The site on this Lactococcus Lrp/AsnC family transcriptional regulator (leucine-responsive regulatory protein) poses a problem of mixed chemistry. Exposed strand backbone lies beside hydrophobic side chains and scattered charges, and a binder must cover the nonpolar parts without stranding the polar ones. All structures and binding outcomes here are computer predictions, not measurements.

Target sequence: MNLDNIDIKILNILQRNSREPLKSIAQQCFISAPSASSRIQKLEKEIIKNYRLVINYEKLGYQIKAFINVSLKSDNKNEFINLVRRIPNVLEVDNITGNYDFILKVLFKDVHELETFLIKLKRFGQTNTNIVFTTQVENRGMIHDETHFEN

Starting binder, a 72-residue minibinder: SLEELLEEYRYYLRQREQAKQNLARLRRLRPEDPELKEKKARYIRFSQEHIRIVEEHIRETEAQIRRARAAQ

Predicted complex (target, then binder):
Amino acid sequence: MNLDNIDIKILNILQRNSREPLKSIAQQCFISAPSASSRIQKLEKEIIKNYRLVINYEKLGYQIKAFINVSLKSDNKNEFINLVRRIPNVLEVDNITGNYDFILKVLFKDVHELETFLIKLKRFGQTNTNIVFTTQVENRGMIHDETHFEN
Amino acid sequence: SLEELLEEYRYYLRQREQAKQNLARLRRLRPEDPELKEKKARYIRFSQEHIRIVEEHIRETEAQIRRARAAQ
């Protein structure tokens, strides 16, 4: 797929505000609304995986954000993945290199929820829990350099 | 089995040590922003409560180990 500078500009606009009106996108890119719509549809098919909300979970009562490293003791990887996939407090699970097998991004309302979750993980192996005090950079999209792409 | 209880005991001992390390790191933070100062205080309380919960698990597991050894 070949992206031109207009496609990149559209991506950047949508990264800043996915609810940006089509007419505004077209105006910012100096193209017609049908042309902007066609480009967006192509991007949605080939490049954009989905649109998701970035929610202020702390305001919803999720006071504990943590990263949990997991080192599996046995060949129960599939069972482990099936368990954590079903738990909505688990936002992300990554198989990583280094001293652990997985890292989990989790949100809990309180320490009792955290402990309950850690108990569920106990039979799989060792865990290392890193409590997040502050998030210095929030989850965001990468803004692409528009000047390096040819039309 | 006694082996399973000893493994569980070692698990909770490690969890306590990690929670204590997290508490120590929280105490060393020196935020200047008033909202972050309050968050630090809240998180210290969260960490202290987590340690208390893990310590109750340790005591329960110690009691189970004593009972298992007495039955041998």
């Amino acid at each position: 797929m070949n992206l031109d500078n207009i496609d990149i500009k559209i991506l950047n606009i949508l990264q800043r505000n996915s609810r940006e009106p089509l007419k505004s996108i077209a105006q910012q890119c100096f193209i017609s609304a049908p042309s902007a719509s066609s480009r967006i549809q192509k991007l949605e098919k080939e490049i954009i995986k989905n649109y998701r909300l970035v929610i202020n979970y702390e305001k919803l009562g999720y006071q504990i954000k943590a990263f949990i490293n997991v080192s599996l003791k046995s060949d129960n990887k599939n069972e482990f993945i099936n368990l954590v996939r079903r738990i909505p407090n688990v936002l992300e699970v990554d198989n990583i290199t280094g001293n652990y097998d997985f890292i989990l991004k989790v949100l809990f309302k309180d320490v009792h929820e955290l402990e309950t979750f850690l108990i569920k993980l106990k039979r799989f192996g060792q865990t290392n829990t890193n409590i997040v005090f502050t998030t210095q950079v929030e989850n965001r999209g990468m803004i692409h350099d528009e000047t390096h792409f040819e039309n | 089995s006694l082996e399973e209880l000893l493994e569980e005991y070692r698990y909770y001992l490690r969890q306590r040590e990690q929670a204590k390390q997290n508490l120590a790191r929280l105490r060393r933070l020196r935020p200047e922003d008033p909202e972050l100062k309050e968050k630090k205080a809240r998180y210290i309380r969260f960490s202290q409560e987590h340690i208390r919960i893990v310590e109750e698990h340790i005591r329960e597991t110690e009691a189970q180990i004593r009972r298992a050894r007495a039955a041998q």

The binder presents two helices joined by a loop. Each step is compared with the parent sequence, the best design so far, and all changes are in the binder.

Step 1, L26I+L36I, ranks worse than the parent sequence. In the parent, Leu26 of helix 1 grazes target Phe133, and Leu36 of helix 2 rests on target Thr134. The variant has no reliable placement. Isoleucine branches closer to the backbone and may fit these helical positions less well.

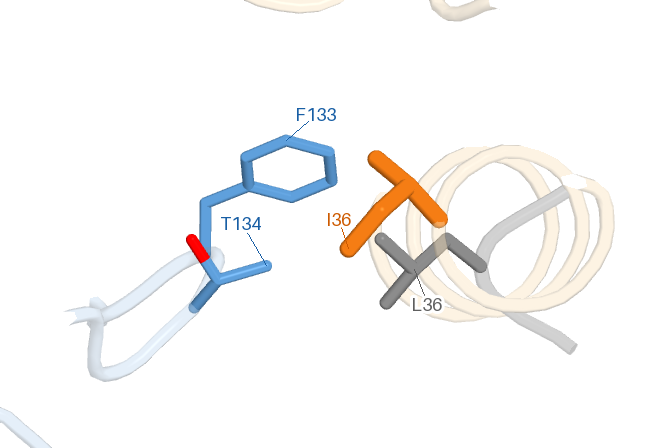
L36I near target Phe133 and Thr134, with the old side chain gray, the new one orange and target residues blue. These views use one predicted model apiece and draw its polar contacts as dashes; the text follows the consensus of the predictions, so the two can differ.

Step 2, E8K+K39R, is predicted to destabilize the complex. Glu8 in helix 1 forms a salt bridge with target Lys122, whereas Lys8 finds no stable partner, and binder Tyr12 loses its hydrogen bond to that lysine. Arg39 in helix 2 preserves the old links to target Glu58 and Phe133, so charge repulsion at position 8 is the likelier cause.

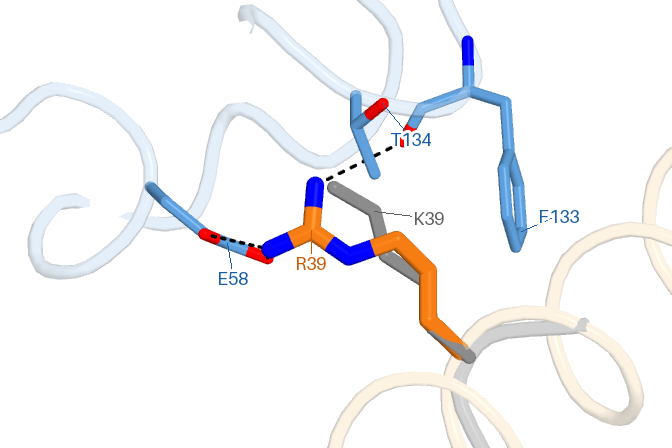
K39R with target Glu58, Phe133 and Thr134.

Step 3, Y11I+K40Y+E49F, ranks far worse. The parent's Tyr11, in helix 1, hydrogen-bonds to the backbone of target Leu118 and leans on target Lys122. In helix 2, Lys40 and Glu49 lie against target Phe133 and Val111. Isoleucine cannot supply that hydrogen bond, but the variant's pose is too uncertain to assign blame.

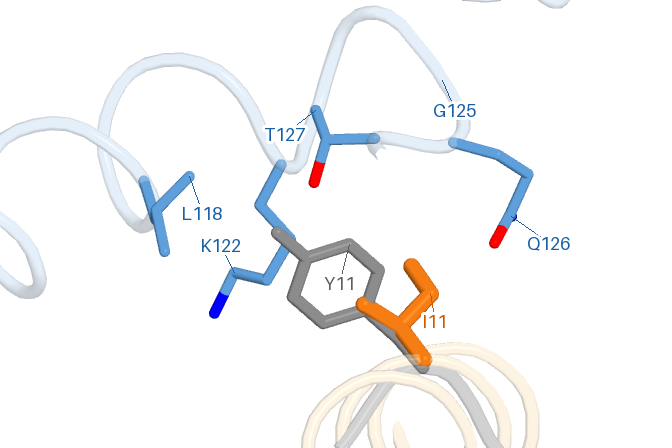
Y11I, overlaid on the earlier design's pose, with target Leu118, Lys122 and Thr127.

With Y11R+Q15L+Y43H, step 4 is predicted to destabilize the complex greatly. Besides Tyr11, it replaces Gln15, which hydrogen-bonds to target Thr127, and Tyr43, which bonds to the backbone of target Gln63 and covers target Ile131 and Phe133. Both helices give up anchors, and no dependable pose emerges.

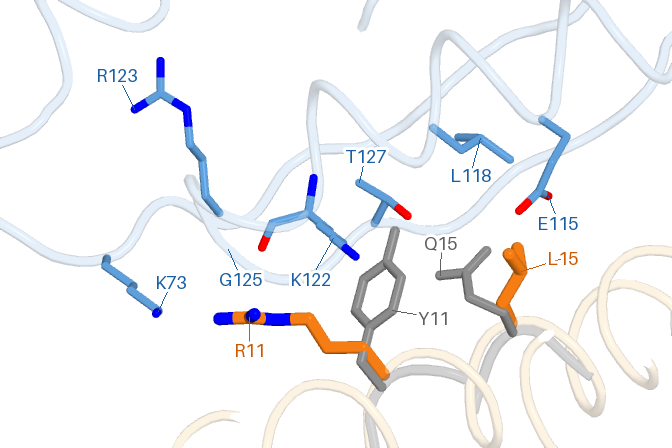
Y11R+Q15L with target Leu118, Lys122 and Thr127.

Step 5, Q18N+K39R+Q48K, ranks better and becomes the parent sequence. The shorter Asn18 keeps the hydrogen bond to the backbone of target Thr129 and packs against that residue as well as target Asn128. Binder Arg14 settles onto target Gln126. Arg39 repeats the lysine's contacts, and position 48 has no lasting contact either way. A snugger fit along the strand is plausible, though no change is isolated.

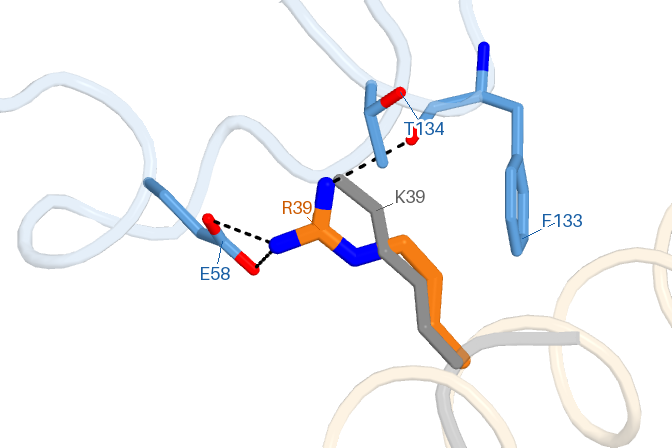
K39R beside target Glu58, Phe133 and Thr134.

In step 6, Y11S+K40R ranks far worse. Arg40 still lies on target Phe133, but Ser11 only brushes target Lys122 and loses the tyrosine's hydrogen bonds to target Leu118 and Thr127. Binder Arg14 and Gln15 also lose their bonds to the target strand, suggesting that the large ring helps seat helix 1.

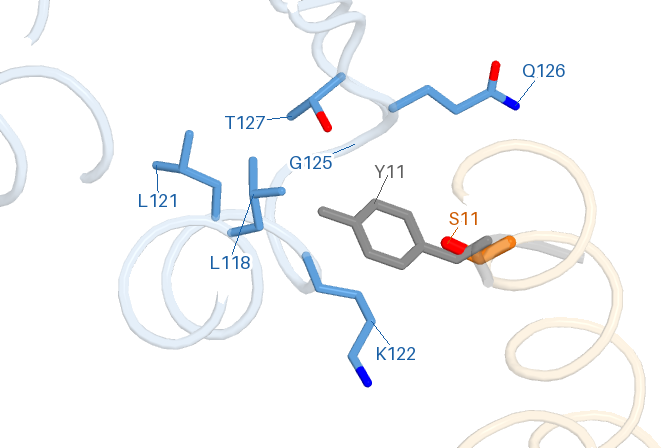
Y11S with target Leu118, Lys122 and Thr127.

Step 7, Y43R+H50Y, leaves the ranking about level and is not kept. Arg43 trades the ring's packing on target Ile131 and Phe133 for contact with Ile64 and an added backbone hydrogen bond to Val132. Tyr50 gives up histidine's hydrogen bond to target Glu115 but reaches target Leu114 and Leu118. Gains and losses may cancel.

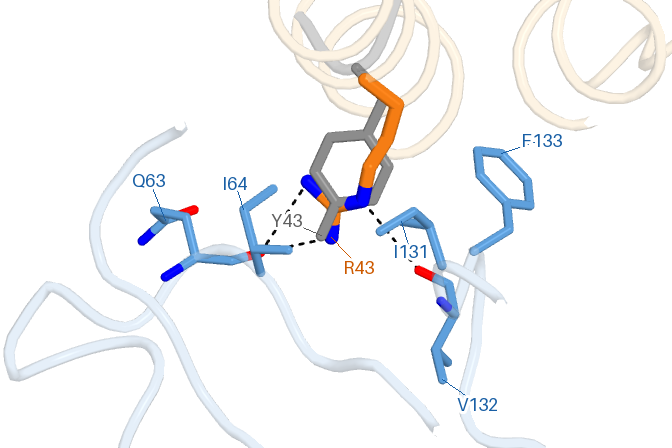
Y43R with target Gln63, Ile64, Ile131, Val132 and Phe133.

Step 8, Y11S+N22Y+R42H, is predicted to destabilize the complex severely. It removes the Tyr11 ring, the Asn22 amide that bonds to the backbone of target Thr129, and the Arg42 side chain that engages target Glu58 and Gln63. The model cannot place the variant with confidence, so these losses cannot be weighed separately.

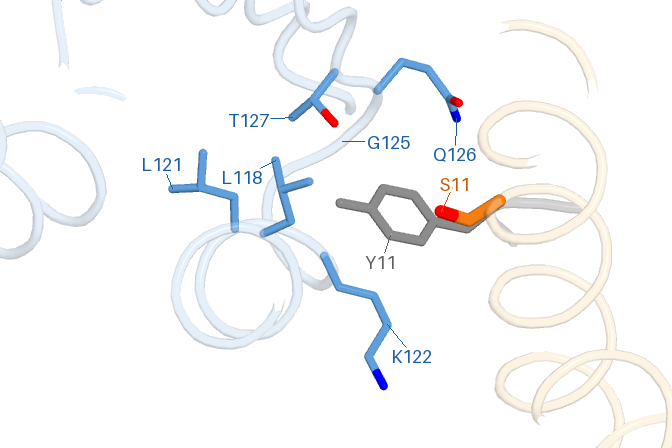
Y11S, superposed on the earlier design's pose, with target Leu118, Lys122 and Thr127.

Step 9, F46M+I53W+H57Y, ranks worse. Along helix 2, Met46 retains target Ile64 but loses Gln63, and Trp53 shifts from target His112 toward Ile119 while staying on Glu115. Tyr57 drops histidine's hydrogen bond to target Glu115, possibly leaving that carboxylate poorly compensated.

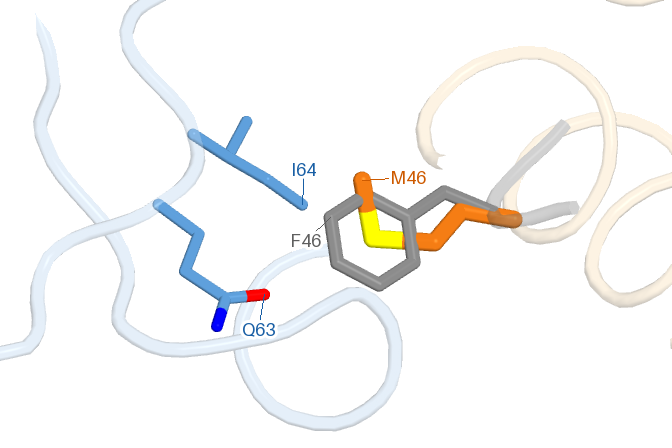
F46M with target Gln63 and Ile64.

For step 10, N18Y+P31A, the ranking is far worse. In the parent, Asn18 fits against target Asn128 and Thr129, while Pro31 in the loop only skims target Phe133. No trustworthy pose results. Tyrosine may be too bulky beside the strand, and losing proline may loosen the loop.

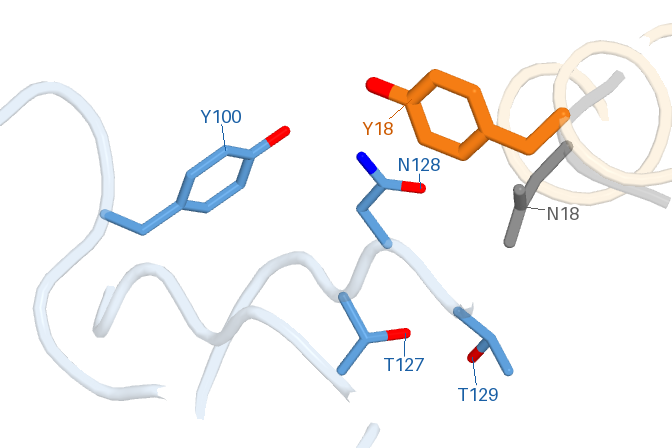
N18Y with target Tyr100, Thr127, Asn128 and Thr129.

Step 11, L29F, ranks about the same, and the parent stays. Either side chain packs from the loop onto target Phe133, but binder Arg39 loses its hydrogen bond to that residue's backbone. An aromatic ring offers no evident net benefit.

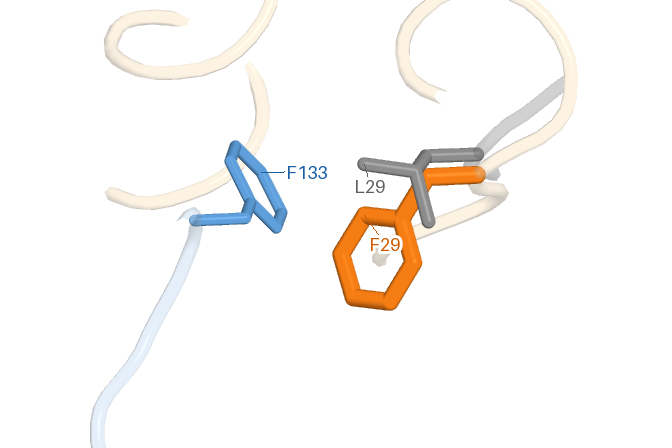
L29F with target Phe133.

Step 12, R39H+K40R+F46L, is predicted to destabilize the complex. His39 and Arg40 maintain contact with target Phe133, but the short, largely neutral histidine loses the salt bridge to target Glu58. Leu46 makes only glancing contacts where phenylalanine covered target Gln63 and Ile64. Either loss could matter.

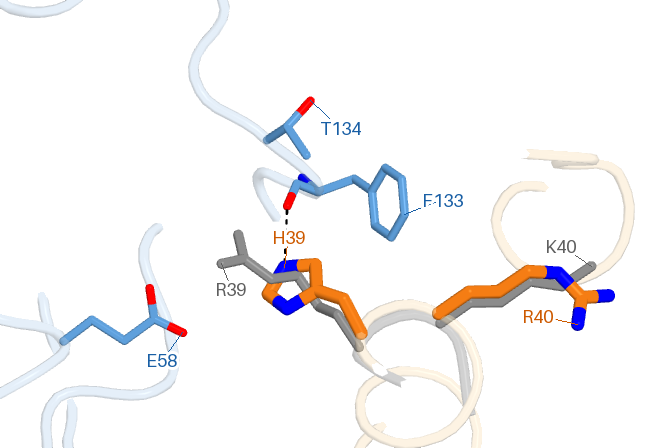
R39H+K40R with target Glu58, Phe133 and Thr134.

Step 13, Q15H+N22D+R42Y, ranks far worse. His15 lies on target Leu118 instead of bonding to Thr127. Asp22 loses the backbone bond to target Thr129, perhaps because a carboxylate cannot donate as an amide does. Tyr42 packs on target Gln63 and Ile64 but forfeits the Glu58 salt bridge. The new packing apparently cannot replace these polar links.

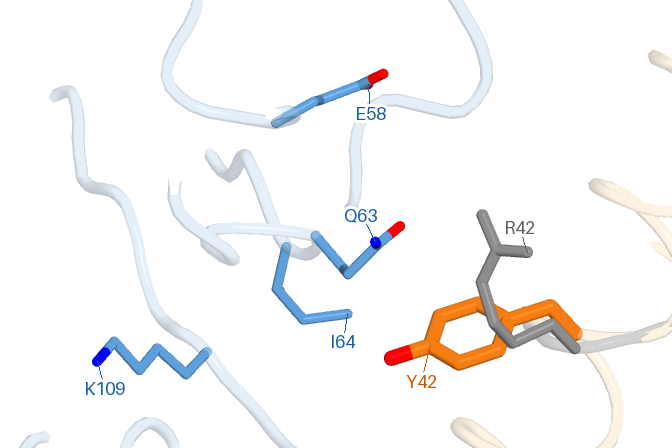
R42Y with target Glu58, Gln63 and Ile64.

Step 14, S47V, is predicted to stabilize the complex and is carried forward. Ser47 in helix 2 has no persistent contact, and Val47 just reaches target Ile131. Binder Tyr43 gains target Ile64, and Phe46 moves from target Gln63 toward Asp110 and Leu114, while Glu49 and His50 lose hydrogen bonds. Valine probably helps by reseating its neighbors on the hydrophobic patch.

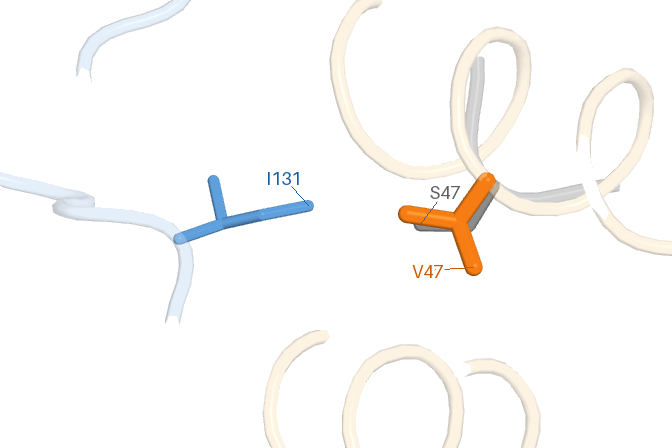
S47V with target Ile131.

Step 15, R14L, makes little difference to the ranking and is set aside. Leu14 still packs on target Gln126 without arginine's hydrogen bond, which suggests that this bond contributes little.

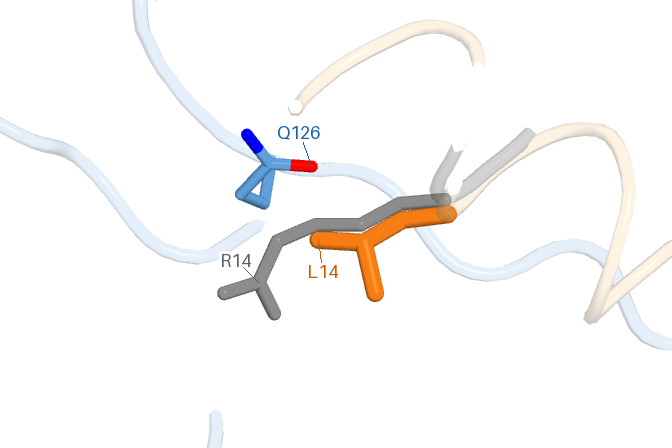
R14L with target Gln126.

In step 16, P31W+R42H ranks worse. Trp31 makes fuller contact with target Phe133, but His42 loses the links to target Glu58 and Gln63. Binder Leu36, Arg39 and Phe46 also shed contacts. The missing charge, crowding from the loop, or both may be responsible.

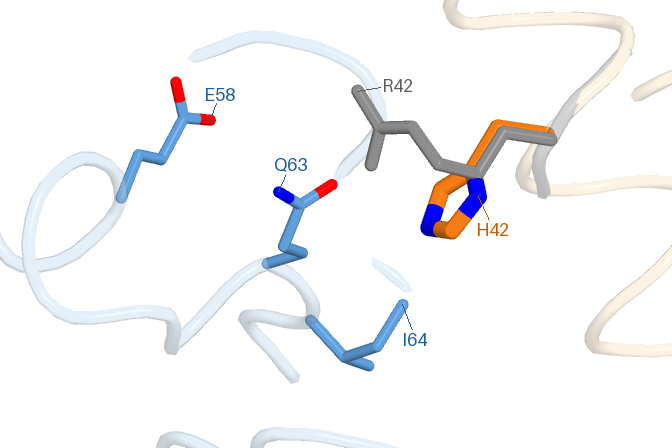
R42H with target Glu58, Gln63 and Ile64.

Step 17, E8T+I53R, ranks better and is adopted. Thr8 replaces the salt bridge to target Lys122 with a hydrogen bond and packing, although binder Tyr12 releases that lysine. Arg53 preserves isoleucine's packing on target Val111 and Glu115 and adds a salt bridge to the latter. That pairing is a plausible source of the gain, but the changes are not tested apart.

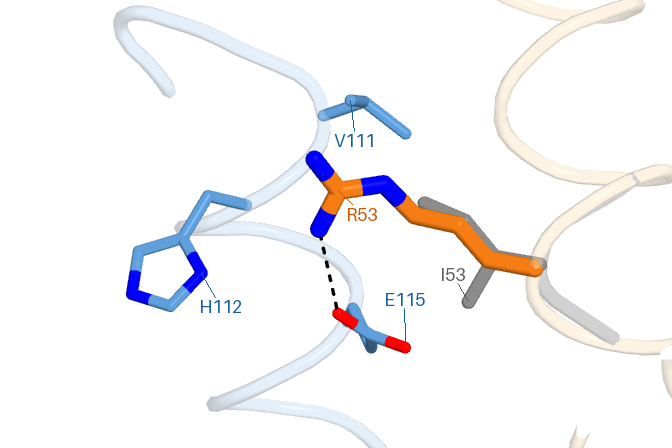
I53R with target Val111, His112 and Glu115.

The best design overall carries E8T+Q18N+K39R+S47V+Q48K+I53R. It ranks far better than the start, and its interface is confidently predicted.

Final sequence: SLEELLETYRYYLRQRENAKQNLARLRRLRPEDPELKERKARYIRFVKEHIRRVEEHIRETEAQIRRARAAQ

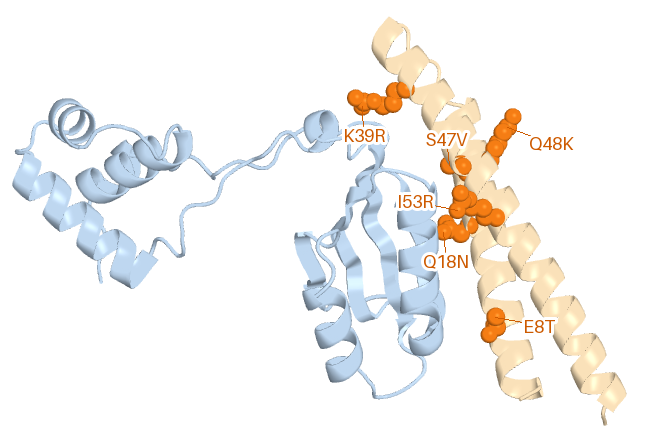
The final complex, with the target pale blue, the binder pale orange and side chains that differ from the start as orange spheres.

On helix 1, the predictions favor tyrosine at position 11, lying across target Leu118, Lys122 and Thr127. Every variant lacking it ranks far worse, though each carries other changes. They also favor small amides at 18 and 22 for the backbone of target Thr129, and a hydrogen-bond acceptor at 8 for target Lys122. Position 14 tolerates leucine.

On helix 2, they favor long cations at 39 and 42 for target Glu58, and Arg53 with His57 for target Glu115. Between these charges, Tyr43 and Phe46, supported by Val47, cover the patch formed by target Ile64, Val111, Leu114, Ile131 and Phe133. Judging mostly from combined changes, the things to avoid are lysine facing target Lys122, bulky rings or acids against the Thr129 strand, smaller side chains at 46, and trading the Glu58 salt bridges for extra packing.